# Tuning a helical minibinder against a nuclear transport factor 2 family protein

The target is a nuclear transport factor 2 family protein from a Deltaproteobacteria bacterium.

Target sequence: MTPHPMLHEADVRAASAAWAEAIQRRDVAAAEQLLGAEYSLMAQGLGEMPRAQWLAGLPNYIVHSYEFTDVRVNIYGETAVVRGRYTQSATAFGVDRSGAMLVTDVWVRRDGRWQVVARHTSPL

Starting design: SLVEKLEKKLEDGEDEDMTPEQRKKLELILGIIKSIGKQKEKVKKEKDEEKKKKRLRLIKEFRDWLLKKIDEYPFSEEIRKDLKELAELLLG

Folding the sequences together gives this model.
């Protein structure tokens, strides 16, 4: 039986959590396994940051603590949209990035594995 | 130094030509250059040659992307010139 949408949601939630942990640990190898080839971040201040630059910058993104709340997952076949409120205490490239933001992440399932292909953040 | 010159512009409230948005972009770009520059120096000491080559290539690609971003942002000609020179010096 093809996986039920509720099973896809559980898998996406697990992948999303693993990605947040990889970011906090600055684990480049773990993050690489979760990022789709076309991944990009759209972030305040810098605009779009492609996958290669995002990975190169990860060692300089220090997350002291974070919380991801009000998480909603919508499944559209092999695509998922994860939205929520992300709050962190963090320093990136020597600049304070602590605060709260709204996050939208787009995940796609490829070869039995969920990969994130886009993140958009908006300040509250 | 170029770093000191650019940091002084961030610390001084006297640069009336710089909008709040321009100031935020300058702070971020300068922080990126300094942090990736430190990363490059650490990578140069890597003993695994394949890992070192991969990391240095990524830093060069990062520099090229950053040079394009510096051109896209509405910096003054003086600031743009200084940022590009610093990026080439530290990330090249």

Every structure and outcome described here is computed, not measured.

The 92-residue starting design meets the target mainly through its second and third helices. On helix 2, Leu28, Ile32 and Ile36 cover the target's Leu46 and Phe93. On helix 3, Phe62 and Trp65 lie along the target's Met49, Pro50, Gln53 and Ala56. Lys25, Gln39 and the loop residue Tyr73 add hydrogen bonds to the target backbone.

Each round tests a mutation against the working design, the best so far. Target residues are identified as such, and all others belong to the binder.

## Round 1: Q39L

Gln39, on helix 2, hydrogen-bonds to the backbone of target Ala56. With leucine there, predicted affinity decreases, and Gln39 stays. The variant has no reliable placement on the target. Leucine cannot make the side-chain hydrogen bond, which may be part of the reason.

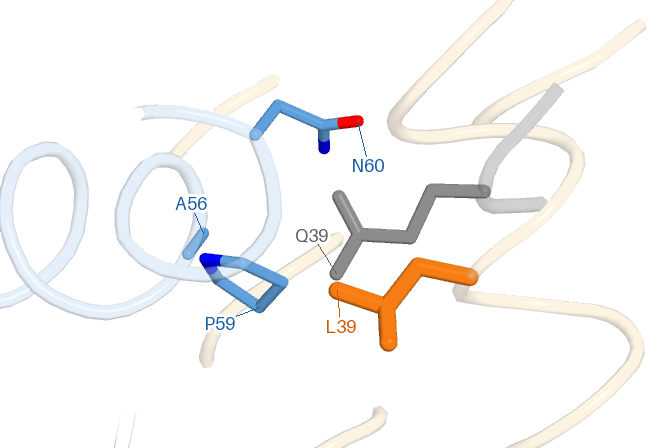
Q39L beside target Ala56, Pro59 and Asn60, with the old side chain gray, the new one orange and target residues blue. The close-ups each come from a single predicted structure, whose polar contacts are dashed; the text counts only contacts that most of the models share.

## Round 2: R55M

Arg55, on helix 3, has no consistent contact with the target. Methionine is predicted to be helpful and enters the working design. It makes no lasting contact either, but Lys69 gains a hydrogen bond to the backbone of target Glu48. The benefit is probably indirect, perhaps from removing a charge in a very basic stretch of helix.

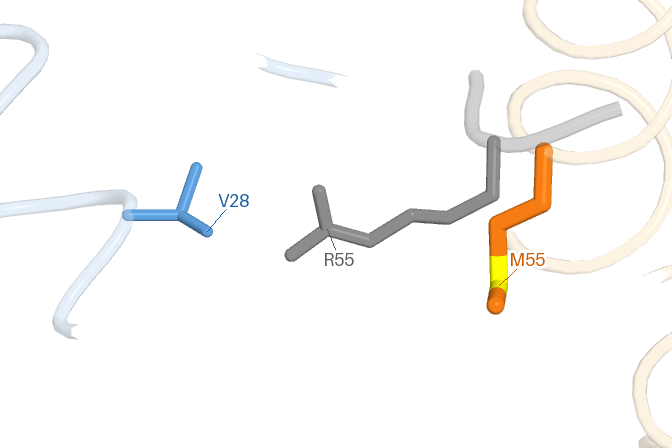
R55M with target Val28.

## Round 3: E61M

Glu61, on helix 3, only grazes target Gln53. Changing it to methionine makes predicted binding much weaker, with no dependable pose, so glutamate remains. So light a contact does not explain so large a loss, though the negative charge may matter.

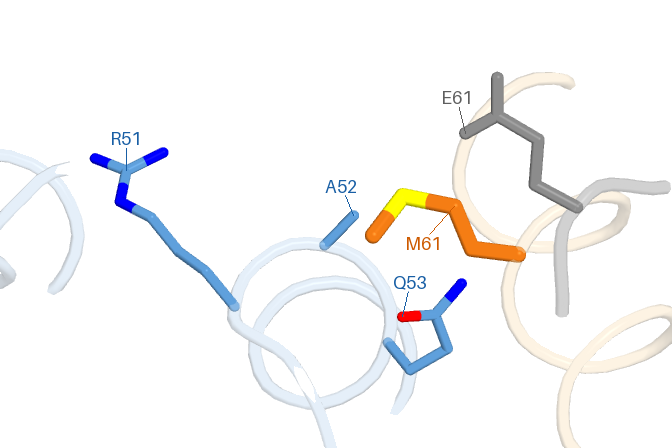
E61M, overlaid on the earlier pose, with target Arg51, Ala52 and Gln53.

## Round 4: I36Q

Ile36, on helix 2, rests against target Phe93. Glutamine is predicted to be very harmful and is discarded. The model cannot place the variant with confidence, plausibly because a polar amide suits these hydrophobic surroundings poorly.

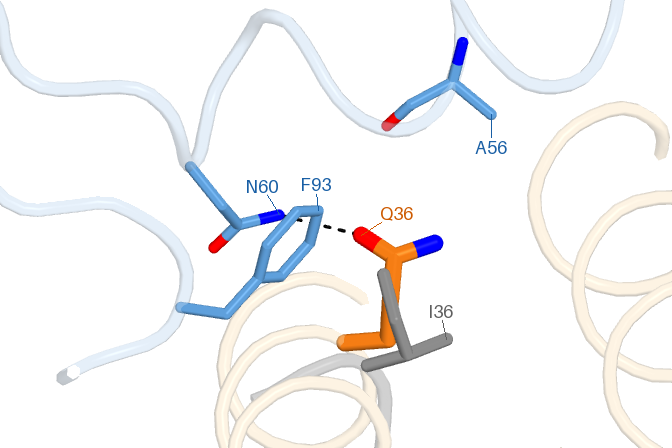
I36Q with target Ala56, Asn60 and Phe93.

## Round 5: E27M

Glu27, on helix 2, leans on Val95 in a target loop. The methionine variant is inferior by the score and is dropped. Met27 hardly reaches that valine. The Glu61 backbone gains a hydrogen bond to target Gln53, but Leu28 leaves target Leu46 and Lys69 loses its bond to target Glu48. Added hydrophobicity does not appear to buy better packing here.

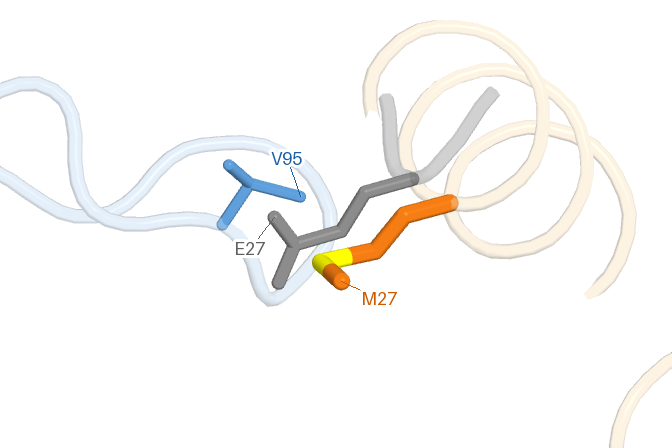
E27M with target Val95.

## Round 6: L28F

Leu28, on helix 2, sits against target Leu46. Phenylalanine decreases predicted affinity, so leucine is retained. The ring merely brushes target Leu46, Phe93 and Val95. New contacts appear, including a salt bridge from Lys54 to target Glu32, but Lys69 and Tyr73 lose their hydrogen bonds to the target backbone at Gly45, Leu46 and Glu48. The bulkier residue seems to shift the binder away from that segment.

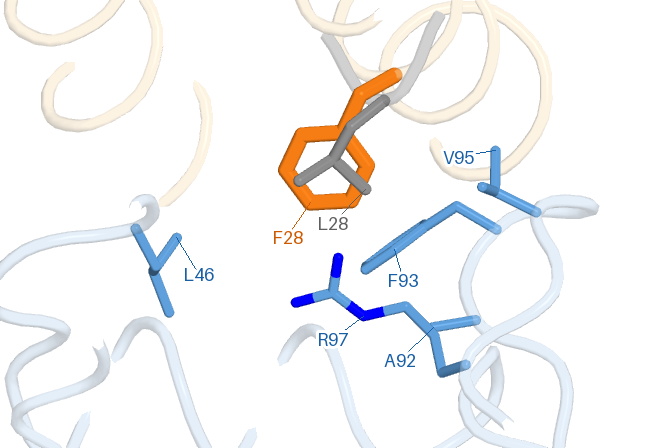
L28F with target Leu46, Ala92, Phe93, Val95 and Arg97.

## Round 7: F62L

Phe62, on helix 3, contacts target Gln53, Ala56 and Phe93. With leucine, predicted binding is stronger, and F62L joins R55M in the working design.

Leu62 keeps the contacts with target Ala56 and Phe93. Leu58 now meets target Ala56, Glu61 meets target Ala52, and Ser35 hydrogen-bonds to target Asn60. In exchange, Leu28, Ile36 and Gln39 lose their respective contacts with target Leu46, Phe93 and Asn60. The smaller side chain probably lets helix 3 settle more snugly against the target helix.

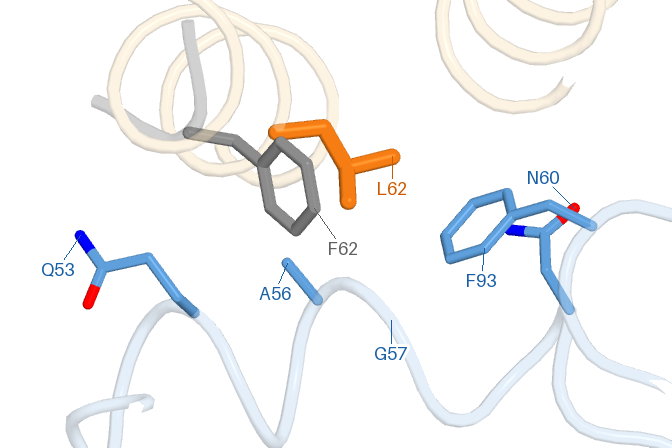
F62L with target Gln53, Ala56, Gly57, Asn60 and Phe93.

## Round 8: I36Q

Ile36 no longer touches the target consistently when glutamine is tried again. The mutation is predicted to be harmful and is not kept. Gln36 does hydrogen-bond to the backbone of target Ala56, and Lys54 forms a salt bridge with target Glu32. However, the hydrogen bonds from Ser35 to target Asn60 and from Glu61 to target Gln53 disappear. A new polar contact may not repay the disruption around it.

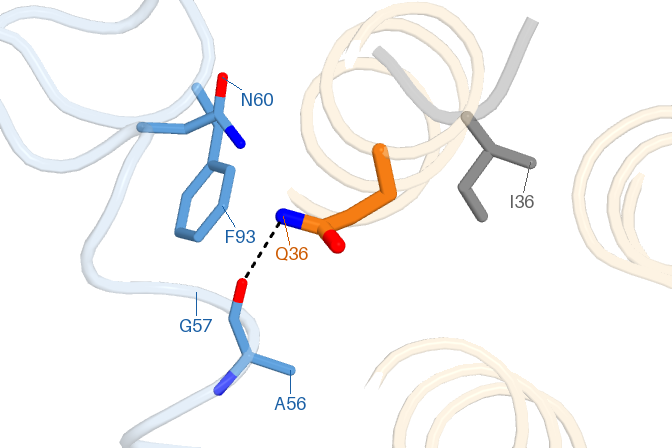
I36Q with target Ala56, Gly57, Asn60 and Phe93.

## Round 9: K52G

Lys52, on helix 3, makes no regular target contact. Glycine is predicted to be harmless but offers no gain, so the working design is unchanged. Gly52 is also out of contact. Although glycine generally destabilizes helices, the predicted interface seems indifferent to it here.

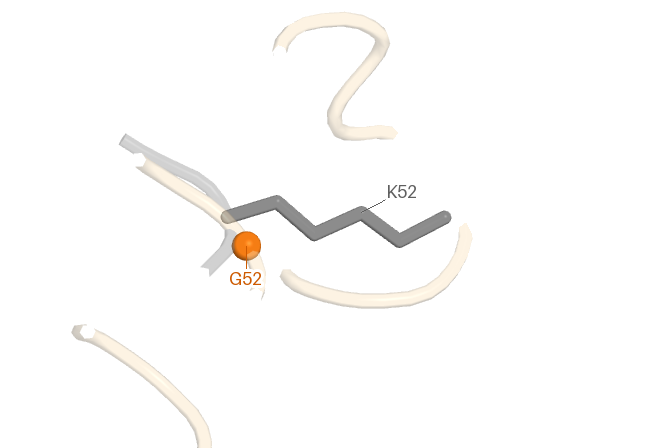
K52G, with no target residue near enough to be drawn.

## Round 10: L58V

Leu58, on helix 3, lies against target Ala56. Valine increases predicted affinity and is carried forward. It preserves that contact, while Glu61 trades its hydrogen bond to target Gln53 for packing against the same residue. As at position 62, a more compact hydrophobic group may fit better opposite the small alanine.

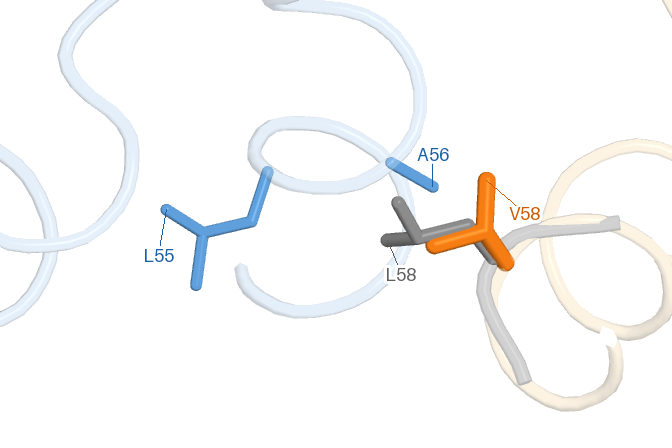
L58V with target Leu55 and Ala56.

## Round 11: I36Q

With Val58 in place, Ile36 still lacks a stable target contact. This time the glutamine variant is far inferior by the score, and its pose is uncertain. Isoleucine stays. Since direct contacts cannot account for the loss, Ile36 may be supporting the binder's own helix packing.

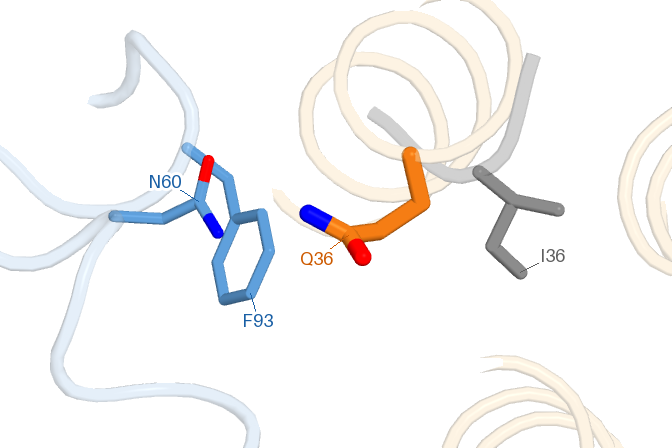
I36Q, overlaid on the earlier pose, with target Asn60 and Phe93.

## Round 12: L62F

Leu62 touches target Ala56 and Phe93, and this mutation restores the original phenylalanine. Predicted affinity decreases sharply, so Leu62 remains. No trustworthy pose emerges. The ring was accommodated alongside Leu58, which suggests it fits less well in the interface formed with Val58.

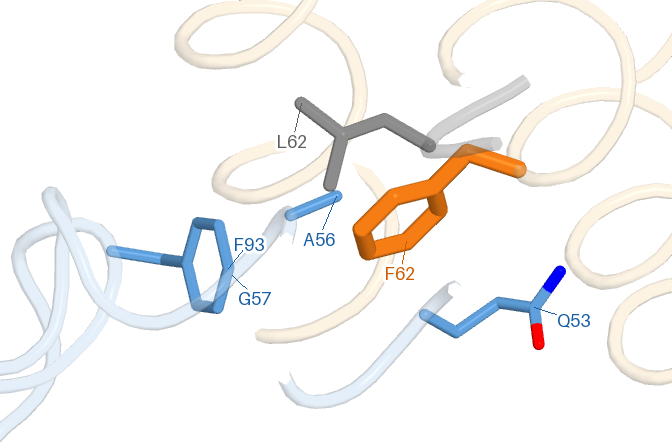
L62F with target Gln53, Ala56, Gly57 and Phe93.

## Round 13: Q39L

Gln39 now makes only glancing contact with target Asn60. Leucine gives much weaker predicted binding and is set aside, the variant having no well-defined position on the target. The hydrogen bond of round 1 therefore cannot be the whole explanation. This spot may simply favor a polar side chain.

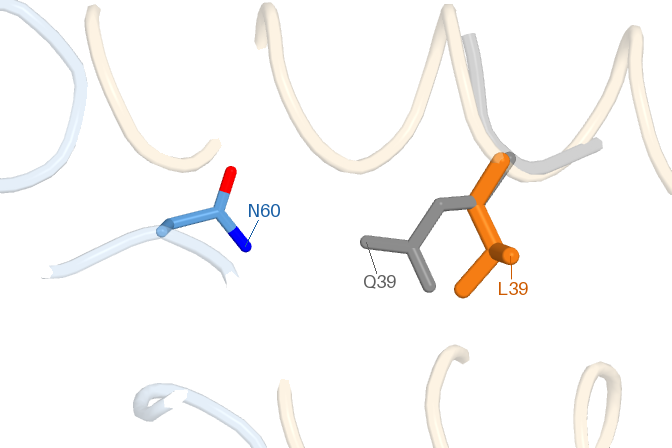
Q39L, overlaid on the earlier pose, with target Asn60.

## Round 14: W65F

Trp65, on helix 3, covers target Leu46, Met49 and Gln53. The phenylalanine variant is superior by the score and becomes the working design. Phe65 reaches the same residues, and Glu61 gains contact with target Ala56. A single ring appears sufficient for this largely nonpolar patch and may allow a closer approach.

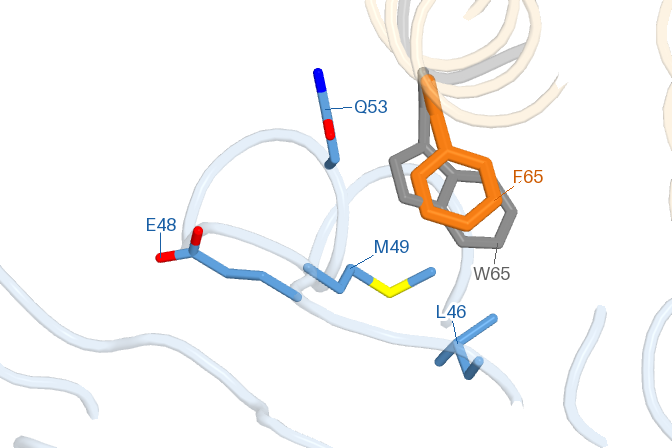
W65F with target Leu46, Glu48, Met49 and Gln53.

## Round 15: Y73S

Tyr73, in a loop, both rests on target Leu46 and hydrogen-bonds to its backbone. Serine weakens predicted binding, so tyrosine is kept. Ser73 loses hold of the target, and contacts also vanish between Lys25 and target Gly45, Phe65 and target Leu46, and Lys69 and target Glu48. Serine has a hydroxyl but lacks the ring and the reach, which probably anchor this end of the interface.

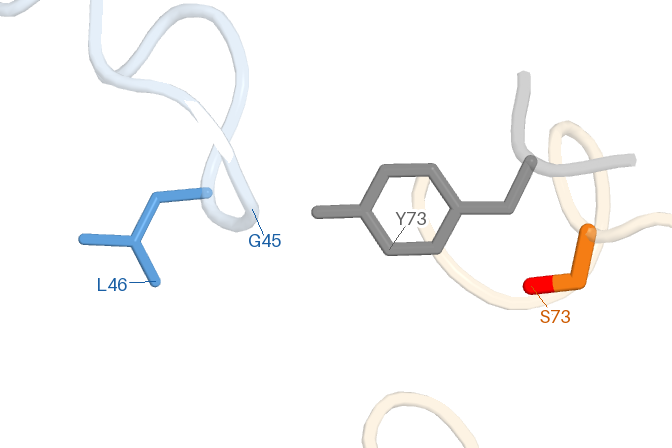
Y73S with target Gly45 and Leu46.

## Round 16: L62F

Leu62 still contacts target Ala56 and Phe93, and phenylalanine is now tested alongside Phe65. It is predicted to be strongly harmful and is rejected, with no convincing pose. Shrinking residue 65 apparently does not make room for a ring at 62.

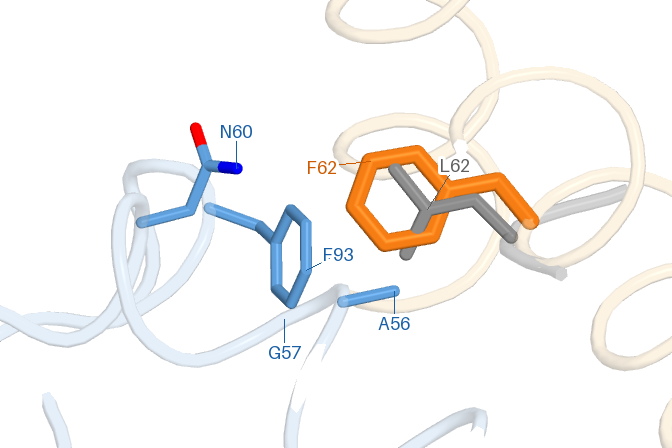
L62F with target Ala56, Gly57, Asn60 and Phe93.

## Round 17: E61K

Glu61 now lies across target Ala52, Gln53 and Ala56. Reversing its charge with lysine greatly decreases predicted affinity and leaves the pose unresolved, so glutamate stays. Methionine and lysine both offer long chains for packing, and both fare badly. This points to the carboxylate as important, although no salt bridge to the target is seen.

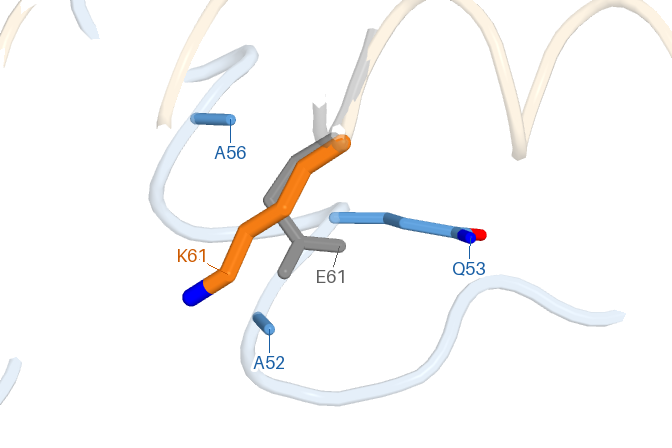
E61K, overlaid on the earlier pose, with target Ala52, Gln53 and Ala56.

## Round 18: I36Q

Ile36 remains without a persistent target contact as glutamine is tested in the Phe65 background. Predicted binding is far weaker, the placement is unreliable, and isoleucine is retained. Glutamine loses whether or not Ile36 touches the target, consistent with a structural role for this hydrophobic residue.

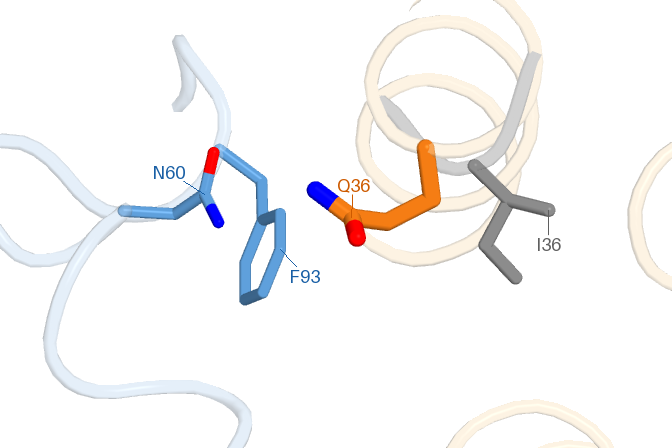
I36Q, overlaid on the earlier pose, with target Asn60 and Phe93.

## Round 19: F65Y

Phe65 sits against target Leu46, Met49 and Gln53, and tyrosine adds a hydroxyl to its ring. The variant is markedly inferior by the score and cannot be confidently positioned, so Phe65 stays. Because the larger tryptophan is tolerated in earlier designs, size alone is an unlikely cause. The hydroxyl may be buried without a hydrogen-bond partner.

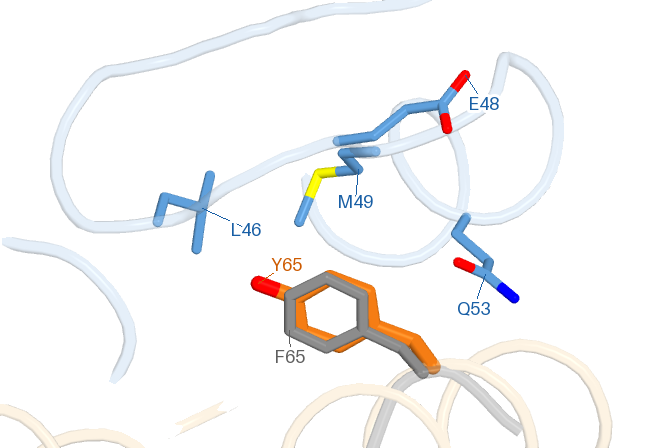
F65Y, overlaid on the earlier pose, with target Leu46, Glu48, Met49 and Gln53.

## The final design

The best design is that of round 14, carrying R55M+L58V+F62L+W65F, all on helix 3. It is far superior to the start by the score, and its interface is predicted with confidence.

Final sequence: SLVEKLEKKLEDGEDEDMTPEQRKKLELILGIIKSIGKQKEKVKKEKDEEKKKKMLRVIKELRDFLLKKIDEYPFSEEIRKDLKELAELLLG

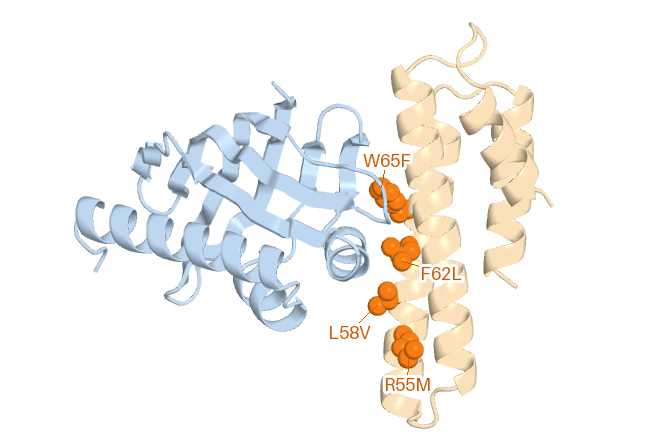
The final complex, with the target pale blue, the binder pale orange and the side chains that differ from the start as orange spheres.

## What this target wants from a binder

The predictions favor compact hydrophobic side chains on helix 3: Val58 against target Ala56, Leu62 against target Ala56 and Phe93, and Phe65 over target Leu46, Met49 and Gln53. Each is smaller than the residue it replaces yet keeps most or all of its contacts. On helix 2, Leu28, Ile32 and Ser35 surround target Phe93, and Glu27 meets target Val95.

Polar contacts frame this core. Tyr73 supplies both a ring and a hydrogen bond at target Leu46. Lys69 bonds to the backbone of target Leu46 and Glu48, Lys68 forms a salt bridge with target Glu48, and Ser35 bonds to target Asn60. The predictions also favor glutamate at 61, along the target helix, and glutamine at 39. Hydrophobic Ile36 and Met55 are preferred even without lasting target contact.

The changes the predictions disfavor are phenylalanine at 28 or 62, a ring hydroxyl at 65, glutamine at 36, a short side chain at 73, leucine at 39, methionine at 27, and loss of the negative charge at 61.